Q: The target is an anti-sigma factor antagonist from Micromonosporaceae, with the sequence: MTLTTAVREWQLEVTATARPEGIRLRGEADIFTLPTLEIALEMLVGRANDATVDLRELTFIDVIGLRALARAAIHLRSRGRCLRLSGASRQIRRVLGLLGWAELFEFPC

The starting minibinder is: MKSKKEVFKMLKELFKEFLKKQDDPEYIKKAIEILEWFLEEFDDDEEIKEILRLELIVLKKLLKEQ

Predicted starting complex, target first:
Amino acid sequence: MTLTTAVREWQLEVTATARPEGIRLRGEADIFTLPTLEIALEMLVGRANDATVDLRELTFIDVIGLRALARAAIHLRSRGRCLRLSGASRQIRRVLGLLGWAELFEFPC
Amino acid sequence: MKSKKEVFKMLKELFKEFLKKQDDPEYIKKAIEILEWFLEEFDDDEEIKEILRLELIVLKKLLKEQ
């Protein structure tokens, strides 16, 4: 087999959303893209409003990305606000449950 | 040993494969063995160890649920 795969750059795109207020994640959330994710989450937490992270275009998230989301949810909860994970796959919800973090979030339908 | 960046790439690919094969107990057992070897290899790198510990929690609980 000839190796025909081009080298992919690690990539996460973050888009602000307004209705509902939050961000949309596209691509992969991992240790290489964590700084981008953390900056976006810090900005979101700084607004101190209920917020949604839309995961429908996210193709991969590792445990460190999930931890960043969990930490943001804890921060918002300390201000009486919630973090919603829209479009979280069954697999993501299972992993969050196994880590004991699922109850930090709301999962809108 | 491989560079830290190469280690993170390997751990990412392992976790992607885990997500595809999470109902295969033989795969889960092998993944646990590999991650435990990495814990010994990187006993002085807290960033790598945190990833390994979290992934091991997931895998061990999945194996118990089999």

A: Everything said here about structures and binding comes from computational prediction, not measurement.

Q: Does L54F undermine what the starting binder already does well against the target?

A: Yes, predicted binding suffers. Leu54, in the binder's third helix, rests against the target's Val63, Leu99 and Trp101. Phenylalanine keeps Val63 and Trp101 but trades Leu99 for Arg67, suggesting that the rigid ring fits this hydrophobic patch less well. The starting design remains the parent, the one each step builds on.

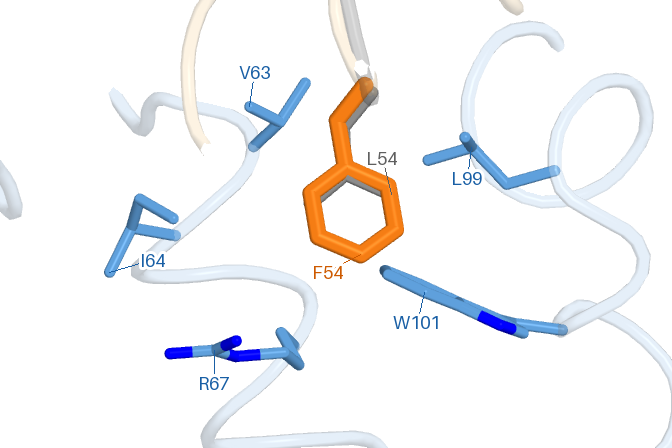
L54F, with the old side chain in gray, the new one in orange, and the target's Val63, Arg67, Leu99 and Trp101 in blue. The close-ups each come from a single predicted structure, whose polar contacts are dashed; the text goes by what most predictions agree on, which may be fewer bonds.

Q: Does the F15I variant hold on to the target more tightly?

A: Seemingly not; its modelled grip loosens. Phe15, in the binder's first helix, touches the target's Val63, whereas isoleucine meets Phe60 instead. Other contacts rearrange, and binder Leu19 leaves target Gln91. The shorter, branched side chain may seat the helix differently.

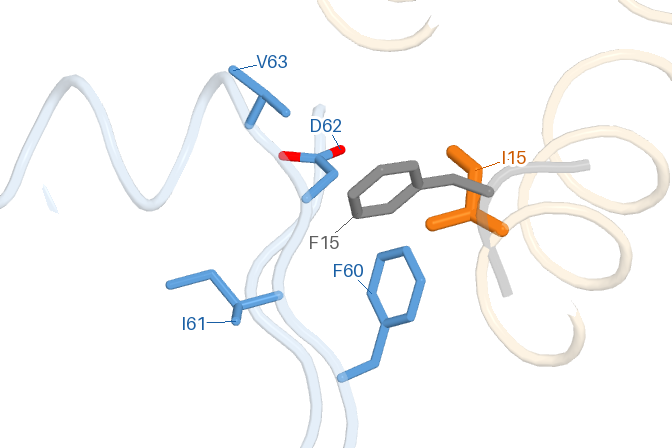
F15I beside the target's Phe60, Asp62 and Val63.

Q: Is the E13H+E50T variant a weaker or stronger partner for the target?

A: Apparently neither, by prediction, so the parent stays. Binder position 13 has no lasting target contact in either form. Glu50 gives up a salt bridge to the target's Arg67, while threonine leans on the target's Ile64, possibly an even trade.

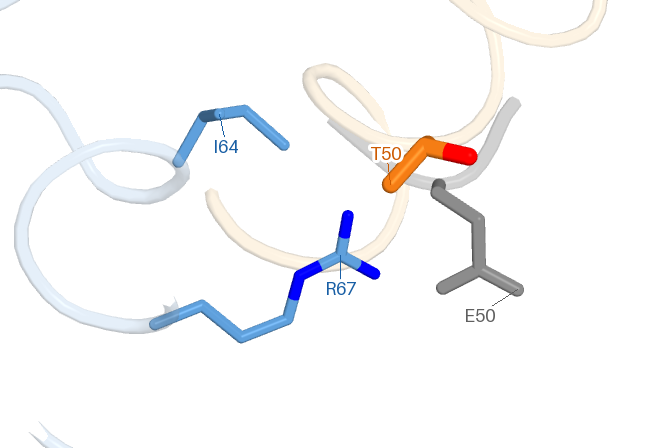
E50T near the target's Ile64 and Arg67.

Q: If the binder carried V58I, would its binding get stronger?

A: No, it is expected to stay about the same. Binder Val58 touches the target's Leu99, and isoleucine reaches Val95 as well. There seems to be room for the extra carbon but little reward, and valine stays.

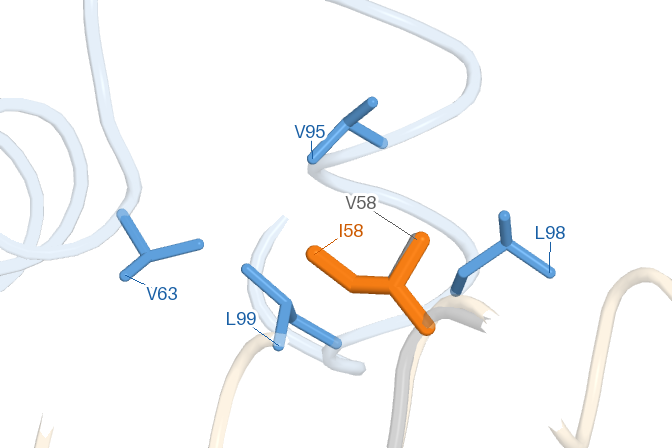
V58I among the target's Val63, Val95, Leu98 and Leu99.

Q: Does F8D+F15M improve complementarity at the interface?

A: No, predicted binding worsens greatly. In the parent, Phe8 covers the target's Ile31 and Phe32, and Phe15 meets its Val63. The variant cannot be placed reliably, so its contacts are unknown. A charged aspartate facing nonpolar side chains is plausibly costly, but the mutations' effects cannot be separated.

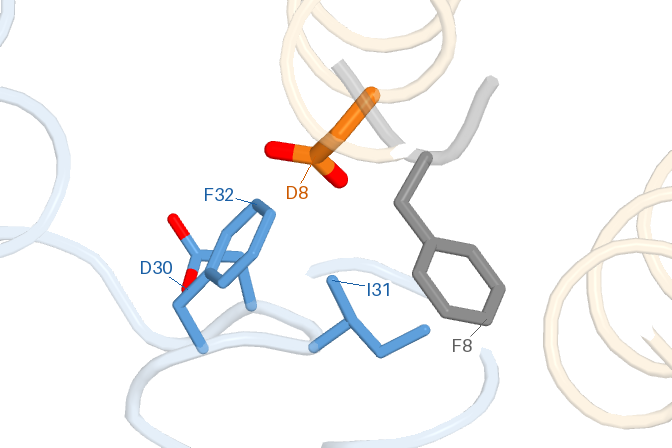
F8D with the target's Asp30, Ile31 and Phe32.

Q: Does K12F leave the binder's affinity intact?

A: No, computed affinity drops sharply. Lys12, in the binder's first helix, forms salt bridges with the target's Glu28 and Asp30 and lies against Phe60. Phenylalanine cannot pair with those acids and settles against the target's Phe60, Asp62 and Val63. The binder shifts, and its Lys16 also loses Glu28. The positive charge probably helps hold this helix in register.

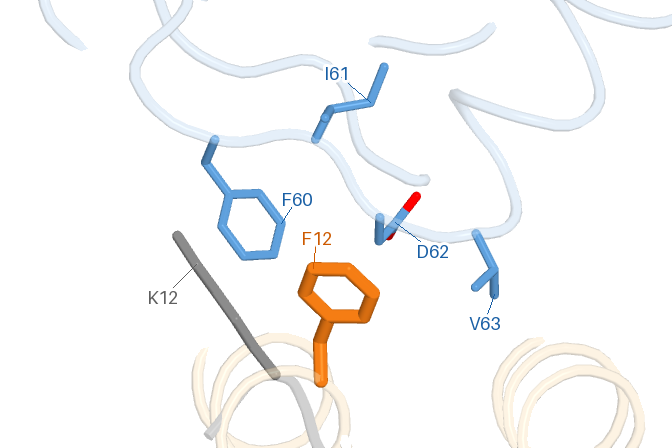
K12F, with the old binder laid onto the new pose, near the target's Phe60, Asp62 and Val63.

Q: Does K9I+K61R undermine what the parent already does well?

A: No, it is predicted to build on it, and becomes the new parent. Binder Lys9 touches the target's Phe32, and isoleucine adds Trp10. In the third helix, Arg61 keeps the lysine's packing against target Leu98 and its hydrogen bond to that backbone. A nonpolar residue beside aromatic rings could explain the gain, though neither mutation is tested alone.

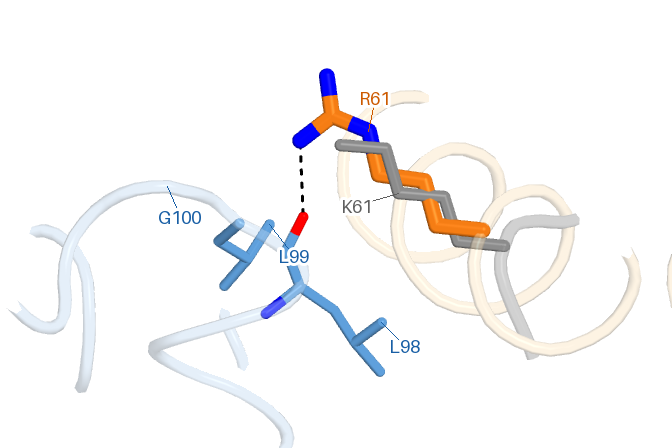
K61R beside the target's Leu98, Leu99 and Gly100.

Q: Does the V58A+L62Y variant grip the target more tightly?

A: Seemingly not; its predicted hold is far looser. The parent's Val58 and Leu62 lie against the target's Leu99 and Leu98, respectively, and no trustworthy arrangement emerges for the variant. Shrinking one side chain while enlarging another a turn away may spoil the fit between the helices.

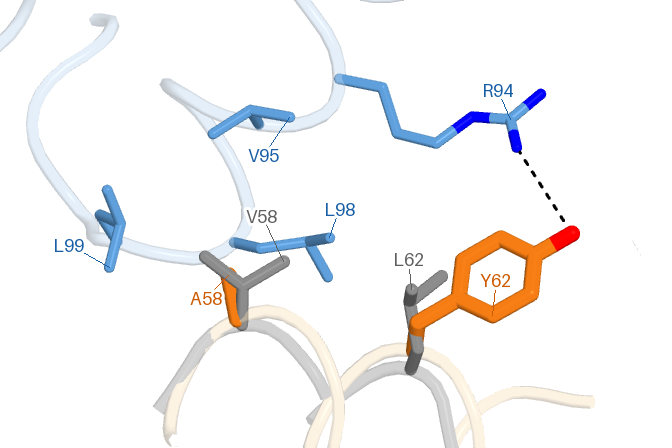
V58A+L62Y with the target's Arg94, Val95, Leu98 and Leu99.

Q: Does I9F+L54M make a weaker or stronger partner?

A: Weaker, it appears from the prediction. At binder position 9, phenylalanine keeps the target's Trp10 but loses Phe32. At 54, methionine keeps the target's Val63 but exchanges Leu99 and Trp101 for Ile64 and Arg67. Losing Leu99 echoes L54F, although either mutation could be responsible here.

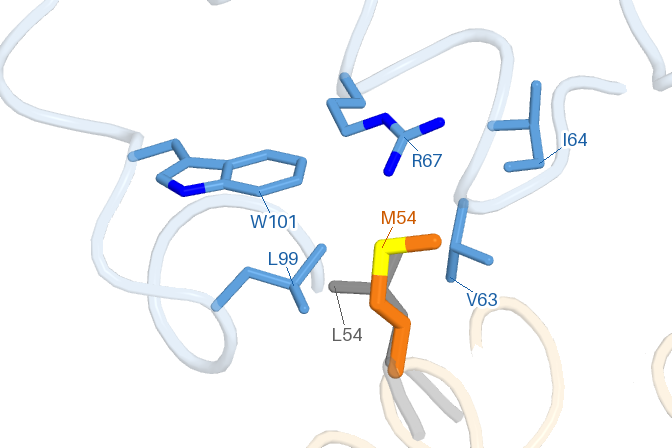
L54M among the target's Val63, Ile64, Arg67, Leu99 and Trp101.

Q: If the binder carried F15M+L62M, would it bind more strongly?

A: No, modelled binding weakens instead. In this parent, Phe15 nestles among the target's Phe60, Asp62, Val63 and Val95, while methionine there finds no stable partner. Binder Met62 keeps the leucine's contact with target Leu98 and adds Arg94. The missing ring looks the likelier cause, though this step does not isolate it.

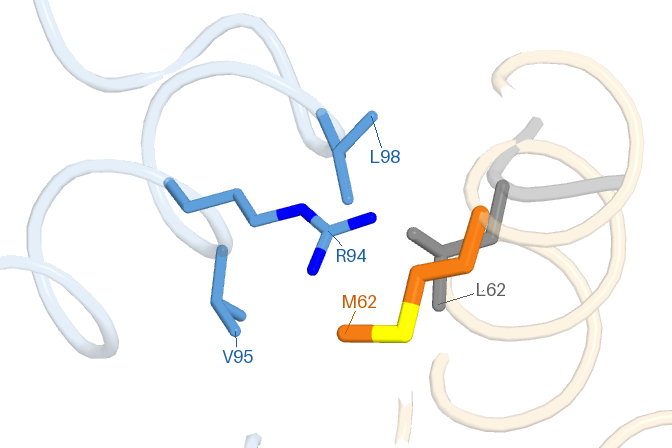
L62M near the target's Arg94, Val95 and Leu98.

Q: Does L19N improve the fit with the target?

A: No, computed binding worsens. Leu19, in the binder's first helix, rests on the target's Gln91 and makes a backbone hydrogen bond to it. Asparagine still touches and hydrogen-bonds to Gln91, but binder Phe15 and Glu55 both lose target Val63. Leucine may help seat the surrounding interface.

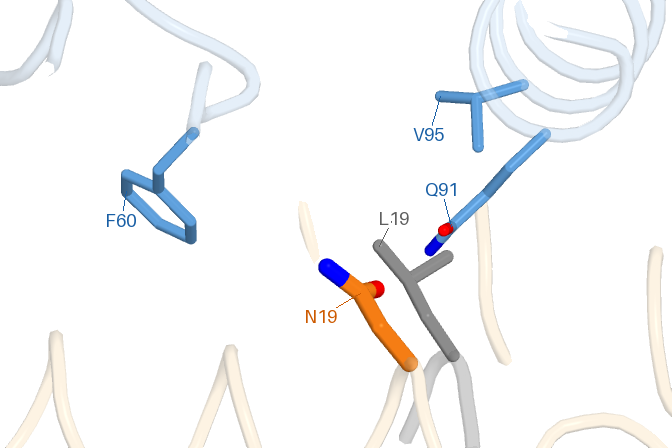
L19N beside the target's Phe60, Gln91 and Val95.

Q: Does L59I leave affinity intact?

A: Yes, predicted affinity is essentially unchanged. Neither side chain at this position in the binder's third helix consistently reaches the target, which fits a neutral swap. The parent keeps leucine.

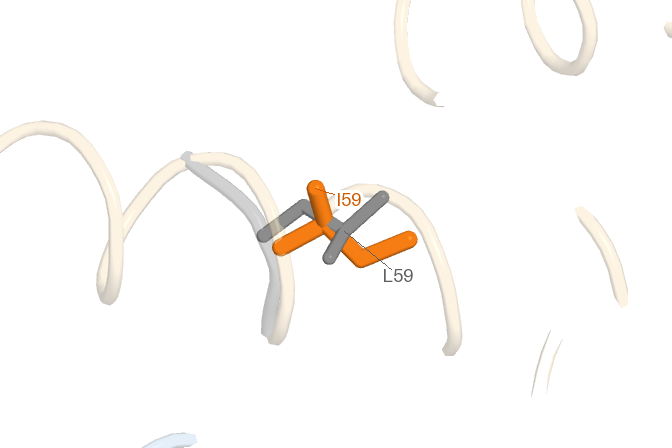
L59I, with no target residue close enough to be drawn.

Q: Does Q22Y undercut what the parent does well?

A: Yes, binding is expected to weaken. Gln22, in a binder loop, only grazes the target's Gln91 and Arg94, and tyrosine makes no persistent contact. So small a change in contacts does not readily explain the loss.

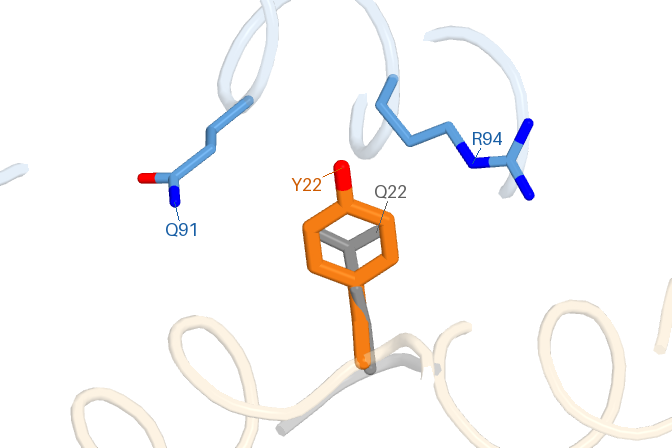
Q22Y near the target's Gln91 and Arg94.

Q: Does the L19H variant hold the target more firmly?

A: Seemingly not; its modelled grip loosens greatly. Like the binder's leucine, histidine touches and hydrogen-bonds to target Gln91, yet binder Phe15 and Glu55 again come away from target Val63. The contacts do not show why this costs more than asparagine.

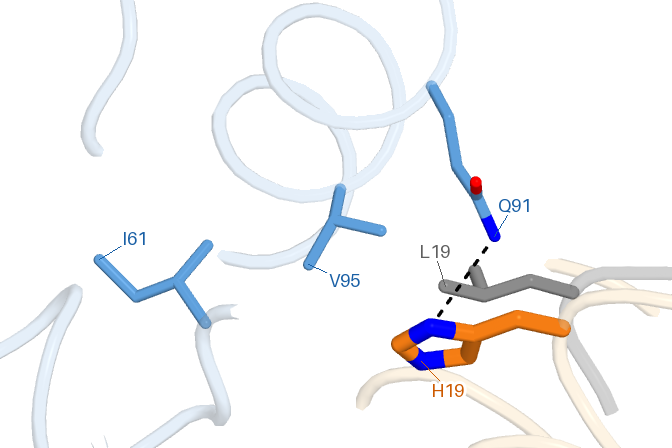
L19H with the target's Ile61, Gln91 and Val95.

Q: Is the L19S variant a weaker or stronger partner?

A: Weaker, the prediction suggests. Serine only brushes the target's Gln91, where leucine sits against it, and the same contacts with target Val63 disappear. Since a small polar residue shares this effect with larger ones, leucine's nonpolar bulk may be what matters.

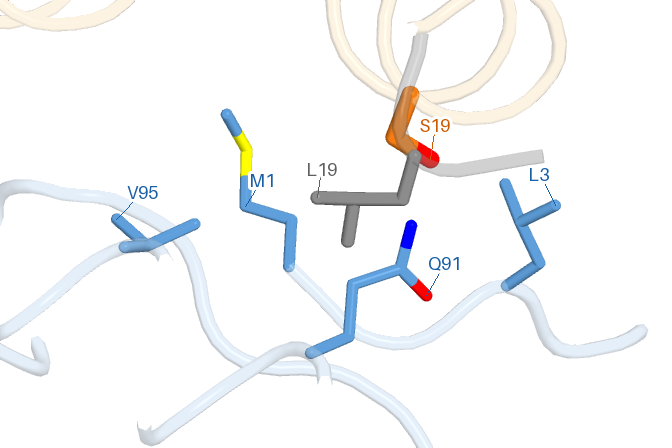
L19S with the target's Met1, Leu3, Gln91 and Val95.

Q: If the binder carried E55K, would its binding get stronger?

A: Yes, it is predicted to get much stronger, and this variant becomes the parent. Glu55, in the binder's third helix, touches the target's Val63. Lysine keeps that contact and forms a salt bridge with neighboring Asp62. Reversing the charge probably turns repulsion into attraction, outweighing the lost contact between binder Ile51 and target Ile64.

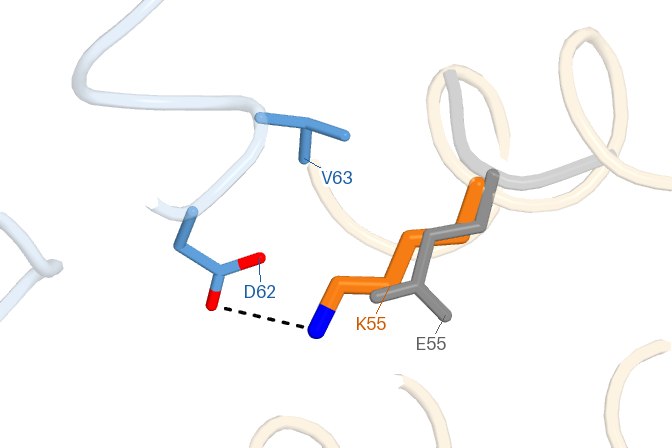
E55K beside the target's Asp62 and Val63.

Q: With Lys55 in the binder, does L19N improve complementarity?

A: No, computed binding is far worse. Asparagine keeps the leucine's contact with target Gln91 and adds a hydrogen bond. However, binder Phe15 loses target Val63, binder Gln22 loses its hydrogen bond to target Arg94, and the new salt bridge to Asp62 breaks. A local bond apparently cannot repay those wider losses.

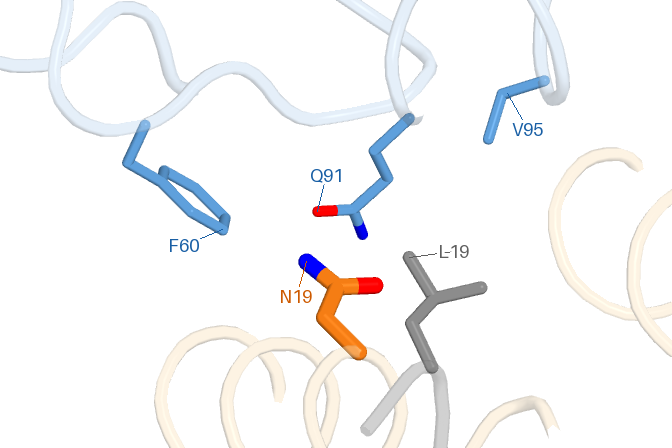
L19N near the target's Phe60, Gln91 and Val95.

Q: Does L19N+E33A preserve the binder's affinity?

A: No, predicted affinity falls steeply. Position 33, in the binder's second helix, has no regular target contact before or after. Asn19 still touches target Gln91, but the same links to the target's Val63, Arg94 and Asp62 vanish as with L19N alone, which is probably enough to explain the result.

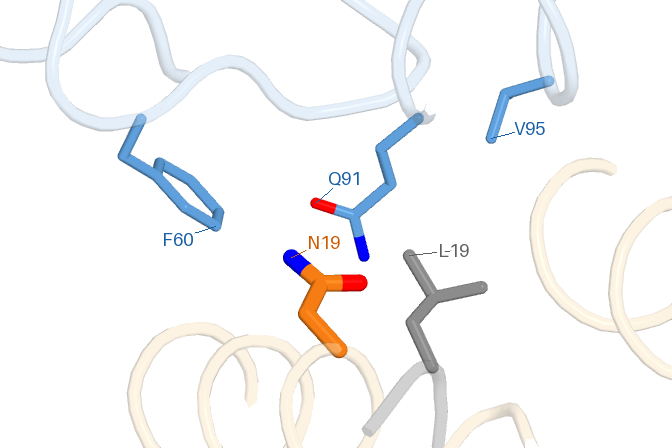
L19N with the target's Phe60, Gln91 and Val95.

Q: Does L19N+Q22P undermine the parent's strengths?

A: Yes, modelled binding suffers badly. Binder Asn19 leaves the target's Gln91 and merely skims its Phe60. Proline cannot supply the hydrogen bonds that binder Gln22 makes to the target's Gln91 and Arg94. Binder Phe15 and Ile57 also lose target Val63 and Leu99, respectively. L19N alone is already very costly, so proline's share is unclear.

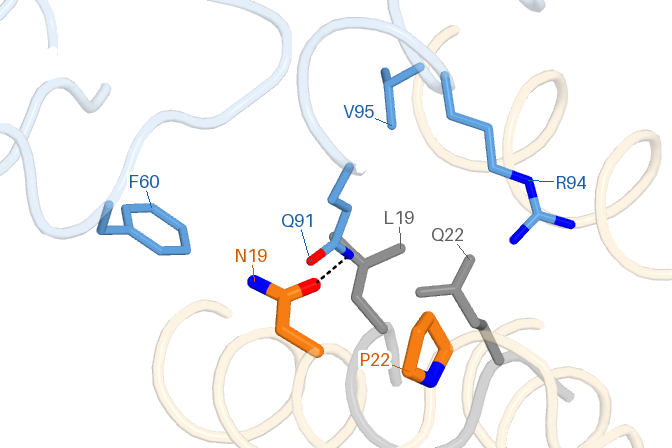
L19N+Q22P near the target's Phe60, Gln91, Arg94 and Val95.

Q: Which design comes out best overall?

A: The one carrying K9I+E55K+K61R, which has a confidently modelled interface and is predicted to bind far better than the start. Its sequence is: MKSKKEVFIMLKELFKEFLKKQDDPEYIKKAIEILEWFLEEFDDDEEIKEILRLKLIVLKRLLKEQ

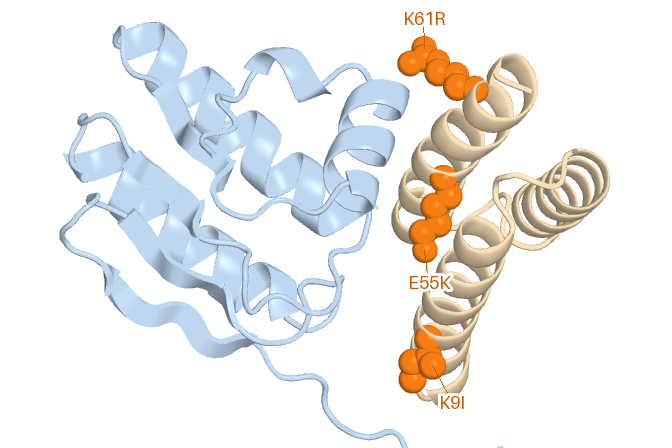
The whole final complex, with the target in pale blue, the binder in pale orange and the side chains from K9I+E55K+K61R as orange spheres.

Q: What does this target want from a binder?

A: The predictions favor nonpolar packing from the first and third helices, with positive charges facing the target's acidic loops. Binder Lys12 and Lys16 pair with target Glu28, Lys12 also with Asp30, and Lys55 with Asp62, the clearest gain from a single mutation.

On the first helix, they favor Phe8 against the target's Ile31 and Phe32, Phe15 against its Val63, and Leu19 against its Gln91. On the third, they favor Leu54, valine or isoleucine at 58, and Leu62 along the target's patch around Leu98, Leu99 and Trp101. Binder Ile9 and Arg61 are favored as a pair, and Gln22 offers hydrogen bonds to the target's Gln91 and Arg94. The case for Phe8 and Leu62 rests only on contacts and combined mutations.

The predictions argue against polar residues at binder position 19, aromatic rings at 12, 22 or 54, and giving up the ring at 15. They favor mutations that preserve the surrounding contacts, since a new local contact can come at the expense of the wider interface.